# Mutating a nanobody against an AtuA-like ferredoxin-fold protein

The target is an AtuA-like ferredoxin-fold domain-containing protein from Actinomycetes: MGMIRSELGQLAYARSGDKGGNANVGLWIPQGKPDAAVDWLLATVTEEWVKTLIPEAADMPVDIVPLPNLRGVNVVIHGWLGAGVAEGVRFDPQAKGLGEWLRARIIDIPEDLLGKDAL

The binder starts as this 123-residue nanobody: EVQLLESGGGEVQPGGSLRLSCAASGFTISTSITSWYRQAPGKQREWVSIISTKSSIYYAESVKGRFTISRDNAKNTLYLQMSSLRAEDTAVYYCARTDVDPESWFQDVRVYWGQGTLVTVKP

Predicted complex (target, then binder):
Amino acid sequence: MGMIRSELGQLAYARSGDKGGNANVGLWIPQGKPDAAVDWLLATVTEEWVKTLIPEAADMPVDIVPLPNLRGVNVVIHGWLGAGVAEGVRFDPQAKGLGEWLRARIIDIPEDLLGKDAL
Amino acid sequence: EVQLLESGGGEVQPGGSLRLSCAASGFTISTSITSWYRQAPGKQREWVSIISTKSSIYYAESVKGRFTISRDNAKNTLYLQMSSLRAEDTAVYYCARTDVDPESWFQDVRVYWGQGTLVTVKP
């Protein structure tokens, strides 16, 4: 299977927010993308993968919660809003930008999941 | 009111098998996302296997081909059949129900946990 460096957002949507001092990041495969992309998402999104992409979470507990009926996964980063990364004028105090930031990350994606119609 | 009571853990030799059970009360397992997680010593809790509300089944890569999730709707019980066990499978195994609101799941995912059952695979 060939891999291509691409933005996560070419395959997955994301929305994020906060609850009780934690960040929640929903990642999901929109309708129209292959069902195999859901399998890829569930296999790829691990605690290690998240901490590699978000090094600010390295010392925070991270739960990965699969939501296959929503074609997605929720990533819970415990304590995110109590850390310095979520404070200040340049940070996202309600974690609302974290999902869009993740969609912009360049990662290895199986090229057969993107096809020529990557909308 | 939601309760998840795991049983069936124990010590086993490498290559052995165990069947874990999770008796659910306070909800109907066939209408919920139900799953097994595990937590090895010094590691974060990780999902192992899941049954969706539409009965689709998923496994973590580390257990594919060795573990089988199933449920008995009449007994409201979730199972995990584990075979070809390895030292790396030593963990506390948790039964879980995941409850989500489709309009707010990005901000809140509620997971109901059992108390866990210990599986030890001897060296």
């Amino acid at each position: 299977m060939g891999m291509i460096r691409s933005e996560l957002g070419q395959l997955a949507y994301a929305r994020s927010g906060d609850k009780g001092g934690n960040a929640n990041v929903g990642l999901w495969i929109p309708q129209g993308k292959p069902d195999a992309a859901v399998d890829w998402l569930l296999a790829t999104v691990t605690e290690e993968w998240v901490k590699t992409l978000i090094p600010e979470a390295a010392d925070m507990p991270v739960d990965i919660v699969p939501l296959p009926n929503l074609r997605g996964v929720n990533v819970v980063i415990h304590g995110w809003l109590g850390a310095g990364v979520a404070e200040g004028v340049r940070f996202d105090p309600q974690a609302k930008g974290l999902g869009e930031w993740l969609r912009a990350r360049i990662i290895d994606i199986p090229e057969d999941l993107l096809g020529k119609d990557a909308l | 009111e939601v309760q998840l009571l795991e049983s069936g853990g124990g010590e086993v030799q490498p290559g052995g098998s165990l069947r874990l059970s999770c008796a659910a009360s306070g909800f109907t397992i066939s209408t919920s996302i139900t799953s097994w997680y595990r937590q090895a010593p010094g590691k974060q809790r990780e999902w192992v296997s899941i049954i969706s509300t539409k009965s689709s089944i998923y496994y973590a890569e580390s257990v594919k081909g060795r573990f089988t999730i199933s449920r008995d709707n009449a007994k409201n019980t979730l199972y995990l059949q584990m075979s070809s066990l390895r030292a790396e499978d030593t963990a506390v195994y948790y039964c879980a129900r995941t409850d989500v609101d489709p309009e707010s799941w990005f901000q809140d995912v509620r997971v109901y946990w059992g108390q866990g059952t210990l599986v030890t695979v001897k060296p």

Numbering is sequential along each chain and follows no antibody scheme. Residues belong to the binder unless marked as the target's. All structures and effects come from computation, not experiment.

The site is a set of strands bordered by helix and loop. CDR3 covers the strands, with Trp105 against target Trp28, Leu67 and Leu70, Val109 against target Val65 and Asn74, and Asp108 paired with target Lys19. CDR2 and the framework meet target Leu42, Pro66 and Pro68.

Each mutant is built on and compared with the working design, the best so far.

## Thr53Phe + Gln107Leu + Asp108Leu

In the model, this mutant appears to compromise binding. Phe53 settles against target Asn69 and Leu107 against target Gly17, but the backbone hydrogen bond from position 107 to target Asn24 disappears, as does the salt bridge from 108 to target Lys19. Hydrophobic groups may suit these polar surroundings poorly, though no single mutation can be blamed.

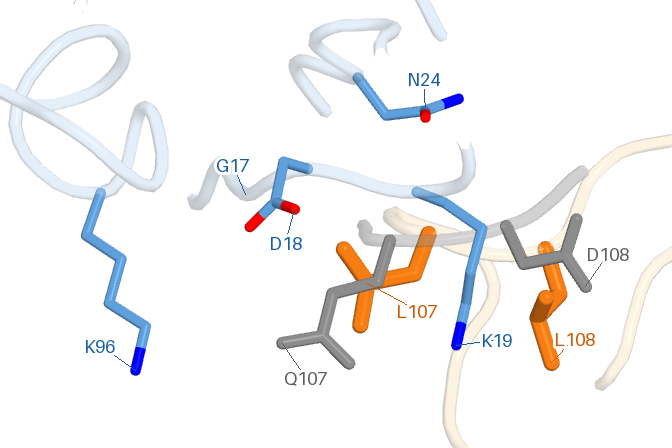
Gln107Leu + Asp108Leu near target Gly17, Lys19 and Asn24, with old side chains gray, new ones orange and target residues blue. Throughout, dashed lines are the polar contacts of just the one model drawn; a bond that most other predictions lack is treated as absent in the text.

## Ser56Thr + Gln107Glu

This pair likely leaves binding unchanged. Neither serine nor threonine at 56 makes steady contact. Glu107 gives up the backbone hydrogen bond to target Asn24 and only grazes the surface, suggesting that the bond is dispensable.

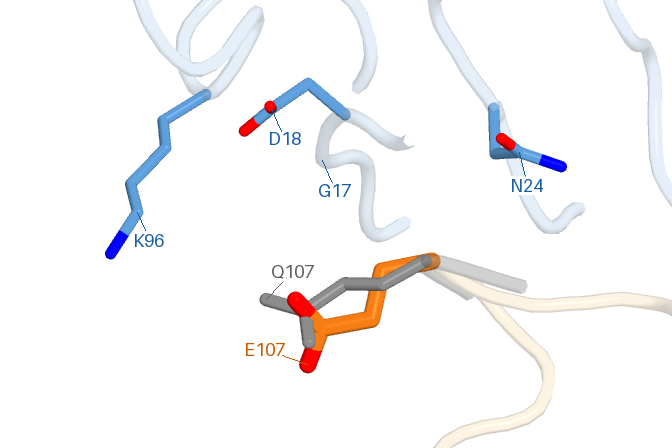
Gln107Glu near target Gly17, Asp18 and Asn24.

## Thr98Trp + Val100Phe + Val109Thr

This combination is predicted to be strongly affinity-reducing. Beforehand, Thr98 skims target Val65 and Leu67, while Val109 and Val100, respectively, rest on them. The mutant cannot be placed reliably, so crowding by the two aromatic rings is only a conjecture.

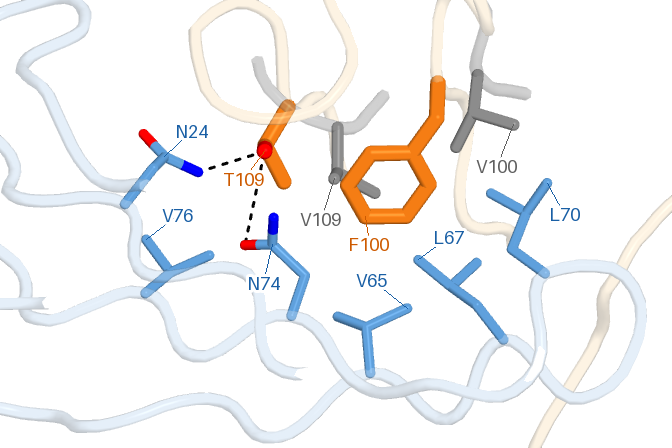
Val100Phe + Val109Thr near target Val65, Leu67 and Asn74.

## Ser52Val

With Ser52Val, the modelled hold on the target is tighter. Serine has no steady partner, whereas valine lies against target Pro68 and Asn69. A branched side chain seems to fit this loop, outweighing the loss of Ile50's contact with target Pro68 and Gln107's bond to target Asn24. The mutant becomes the working design.

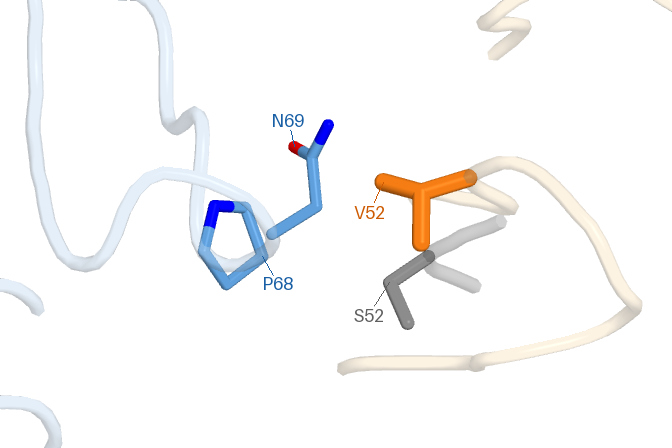
Ser52Val beside target Pro68 and Asn69.

## Trp105Leu

The predicted outcome is a loss of affinity. Tryptophan spans target Gly26, Trp28, Leu67, Leu70 and Val73, and its backbone bonds to target Asn74. Leucine instead meets target Arg15. Phe106 shifts onto target Leu70, apparently too little to make up for the vacated surface.

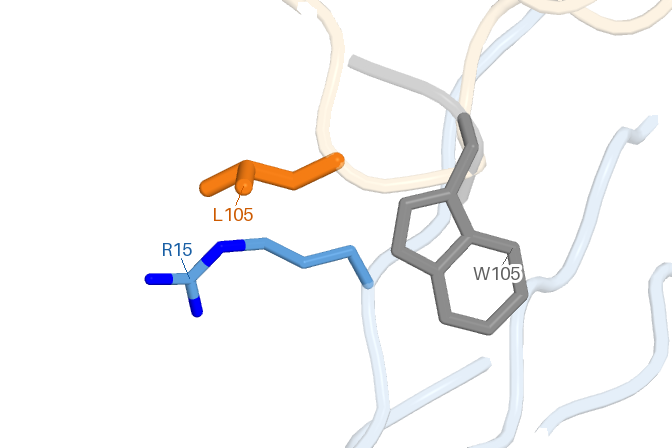
Trp105Leu near target Arg15, with the old binder superposed on the new pose.

## Val109Gly + Val111Ile

These substitutions sharply reduce computed affinity. Ile111 still touches target Val65, but glycine forfeits Val109's packing against target Val65 and Asn74. The backbones of Trp105 and Phe106 also release target Asn74, so Val109 may help brace the loop.

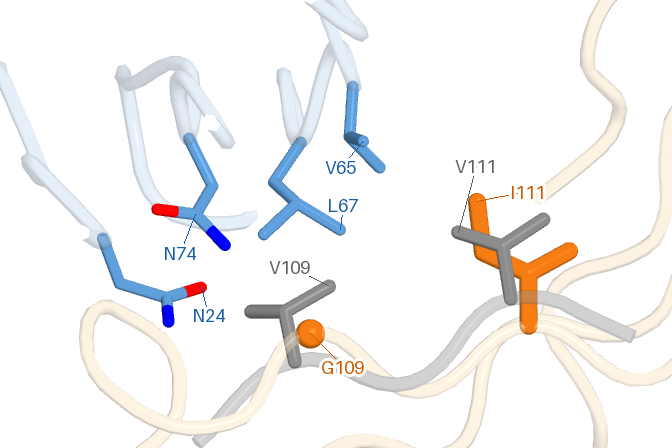
Val109Gly + Val111Ile near target Asn24, Val65 and Asn74.

## Phe106Tyr

By calculation, Phe106Tyr appears to be neutral. The ring stays against target Arg15, the backbone remains bonded to target Asn74, and tyrosine adds a hydrogen bond to that arginine. The new bond may merely repay the cost of displacing water.

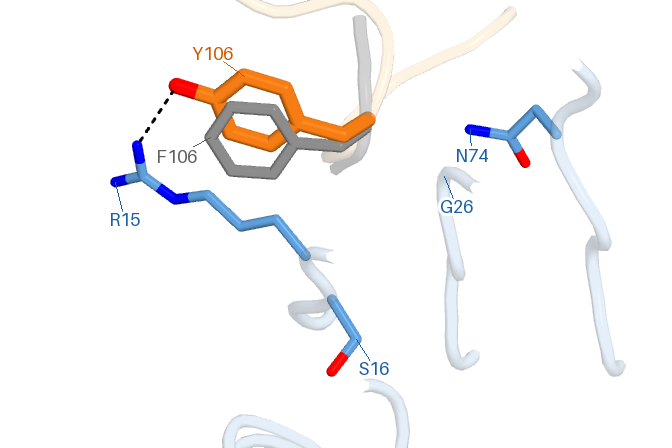
Phe106Tyr near target Arg15, Gly26 and Asn74.

## Thr98Tyr + Val109Asn

In short, binding is likely much worse. Both original residues lean on target Val65, and the mutant yields no trustworthy arrangement from which to read contacts. A bulky ring and a polar amide may be ill matched to this nonpolar patch.

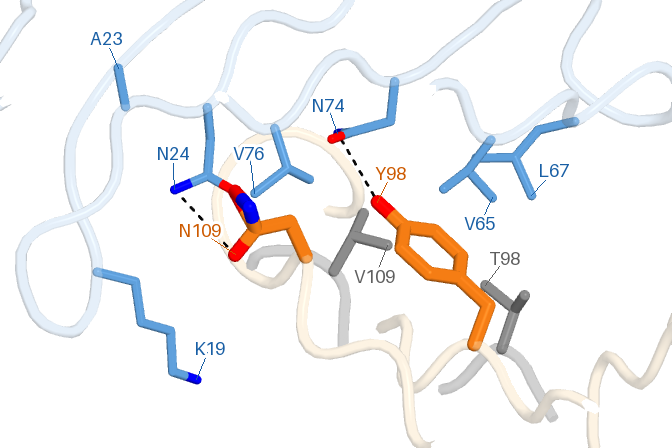
Thr98Tyr + Val109Asn near target Val65, Leu67 and Asn74.

## Ile50Met + Gln107Thr

In the modelled complex, this change is affinity-neutral. Position 50 moves from target Pro66 to target Pro68 and Asn69, and position 107, previously loose, closes on target Ser16 and Gly17. Val52 meanwhile loses target Pro68, so gains and losses may cancel.

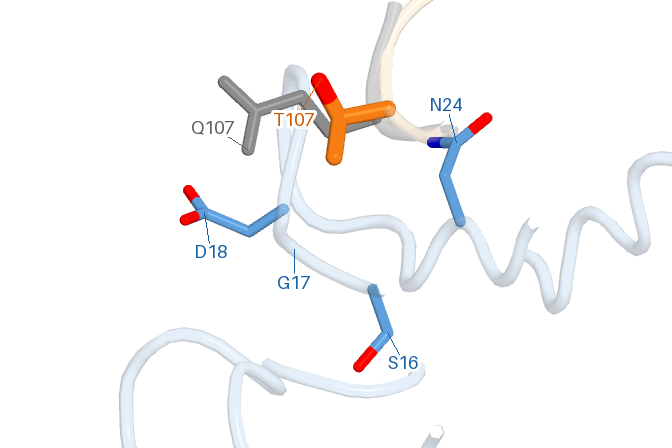
Gln107Thr near target Ser16 and Gly17.

## Tyr58Trp

The expected hold is neither tighter nor looser. Tryptophan keeps tyrosine's contact with target Pro68 and reaches target Leu42. Any benefit may be offset as Arg45 loses its salt bridge to target Asp63 and Val52 leaves target Pro68.

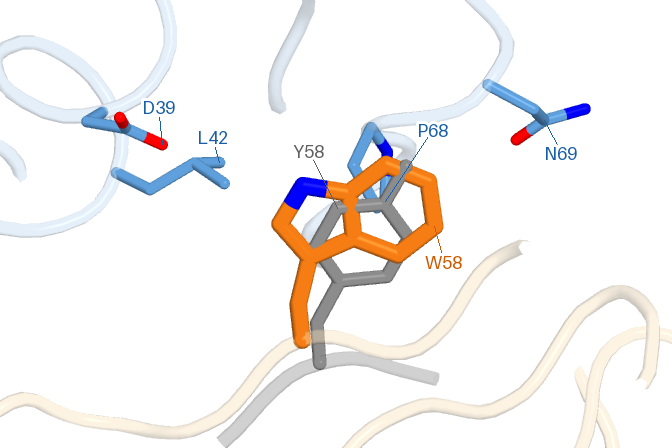
Tyr58Trp near target Leu42 and Pro68.

## Asp108Glu

The prediction is no change in affinity. The longer acid abandons the salt bridge to target Lys19 and only brushes target Asn24, while Phe106 loses its bond to target Asn74. The ion pair evidently adds little, perhaps because water competes for both charges.

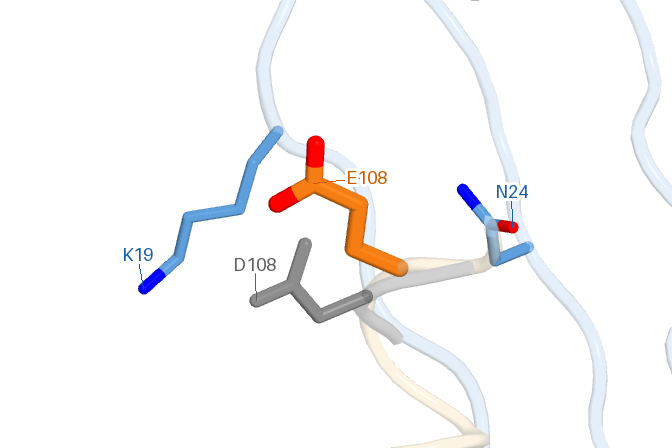
Asp108Glu near target Lys19 and Asn24.

## Gln107Asn + Val109Gln

These substitutions greatly reduce predicted affinity. Position 107 remains in glancing contact. Gln109 trades target Val65 for target Leu67 and hydrogen-bonds to target Asn74, which loses its bond to the Trp105 backbone. The new polar contact seems a poor exchange for valine's fit.

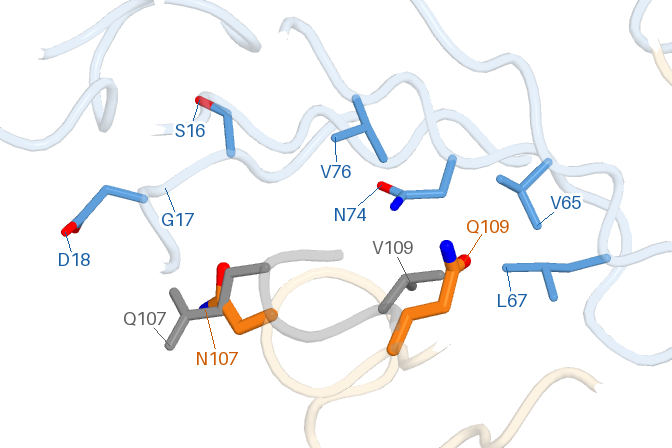
Gln107Asn + Val109Gln near target Gly17, Val65, Leu67 and Asn74.

## Ile33Asp + Thr98Ile

In the model, this pair appears to boost binding. Ile33 scarcely reaches target Asn69, but aspartate hydrogen-bonds to it. Ile98 keeps threonine's contact with target Val65 while offering a more hydrophobic surface, and Gln44 gains a bond to the backbone of target Val62. Either mutation could be responsible, and both join Val52 in the working design.

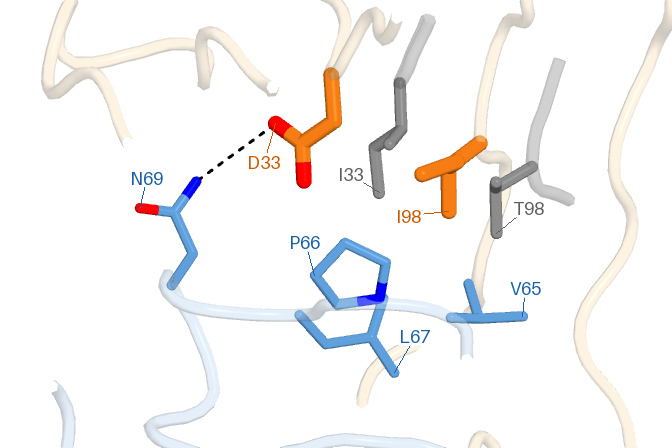
Ile33Asp + Thr98Ile near target Val65, Leu67 and Asn69.

## Thr31Glu + Thr53Asp + Trp105Leu

The likely result is far worse binding. Position 31 still lacks steady contact, and Asp53 preserves threonine's hydrogen bond to target Asn69. Leu105 again leaves the tryptophan's patch for target Arg15, and Val111 loses target Val65. This rearrangement plausibly does harm, although the added charges may contribute.

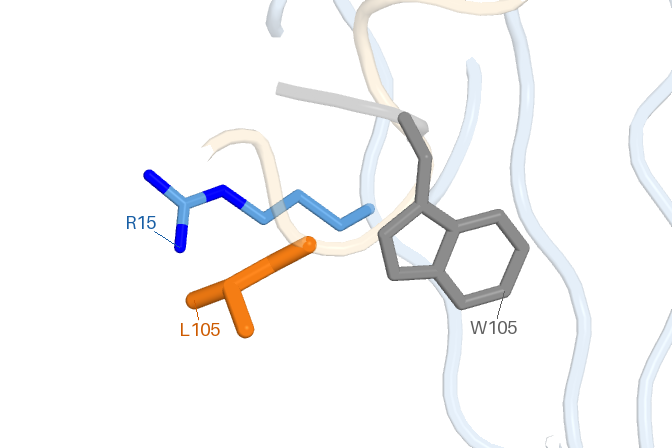
Trp105Leu near target Arg15, with the old binder overlaid on the new pose.

## Thr28Ile + Val52Thr + Gln107Asp

The computed hold becomes tighter. Position 28 has no steady partner before or after. Thr52, shaped much like valine, retains target Pro68 and Asn69, and position 107 swaps a backbone bond to target Asn24 for packing against target Gly17. Elsewhere, Lys54 reaches target Asn69, and Phe106 forms a backbone-to-backbone hydrogen bond with target Gly26. These indirect gains may explain the result, but the credit cannot be divided. All three mutations are kept.

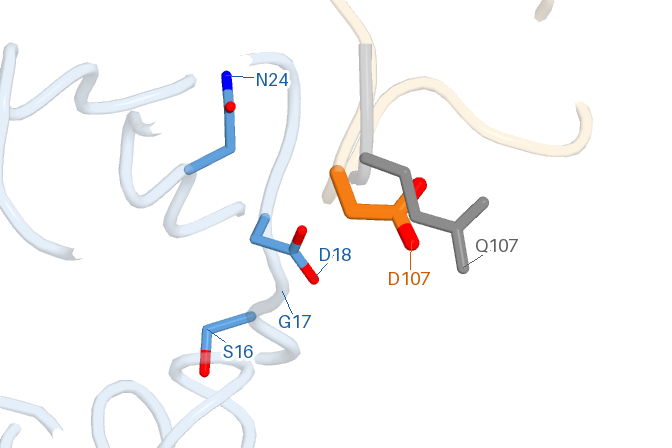
Gln107Asp near target Ser16, Gly17 and Asn24.

## Trp105Leu in the Asp107 background

Here the substitution is predicted to be neutral for affinity. Of tryptophan's partners, leucine keeps only target Leu70. Phe106, however, gives up target Arg15 and its backbone bonds to cover target Gly26, Leu67 and Leu70. The neighboring ring seems to stand in more fully than in the earlier Leu105 mutants. The working design retains Trp105.

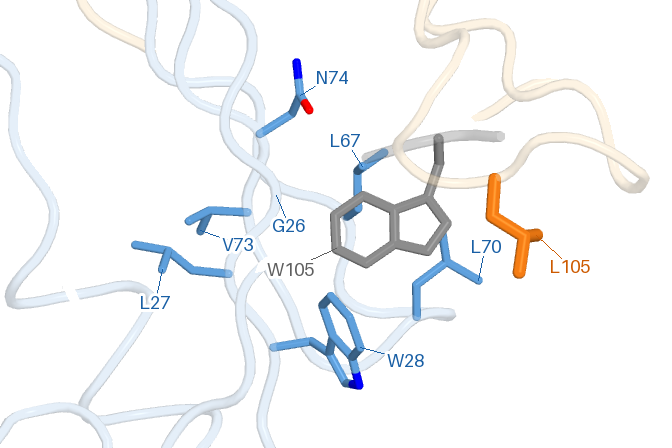
Trp105Leu near target Gly26, Trp28, Leu67 and Leu70.

## The resulting design

The best design carries Thr28Ile + Ile33Asp + Ser52Thr + Thr98Ile + Gln107Asp and is predicted to bind far better than the starting nanobody: EVQLLESGGGEVQPGGSLRLSCAASGFIISTSDTSWYRQAPGKQREWVSIITTKSSIYYAESVKGRFTISRDNAKNTLYLQMSSLRAEDTAVYYCARIDVDPESWFDDVRVYWGQGTLVTVKP

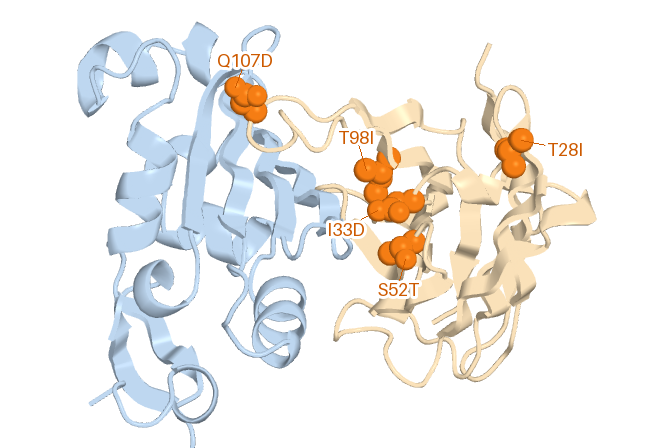
The whole final complex, with the target pale blue, the binder pale orange and side chains that differ from the start as orange spheres.

## What the target wants

The predictions favor branched aliphatic side chains over target Val65 and Leu67, supplied by Ile98, Val100, Val109 and Val111. Beside them, the patch around target Gly26, Leu67 and Leu70 prefers aromatic cover, most reliably from Trp105, with the CDR3 backbone bonded to target Asn74. The target loop at Pro68 and Asn69 suits a small branched residue at 52 and, probably, hydrogen-bonding partners nearby. Trp47 and an aromatic residue at 58 cover target Leu42.

Positions 50, 58 and 106 to 108 tolerate conservative changes without predicted gain. The models argue against making 53, 107 and 108 hydrophobic together, and against shrinking Trp105 unless a neighbor fills its place. Above all, they disfavor glycine or polar residues at 109 and aromatic bulk at 98: every such mutant fares far worse, although none of these mutations is tested alone.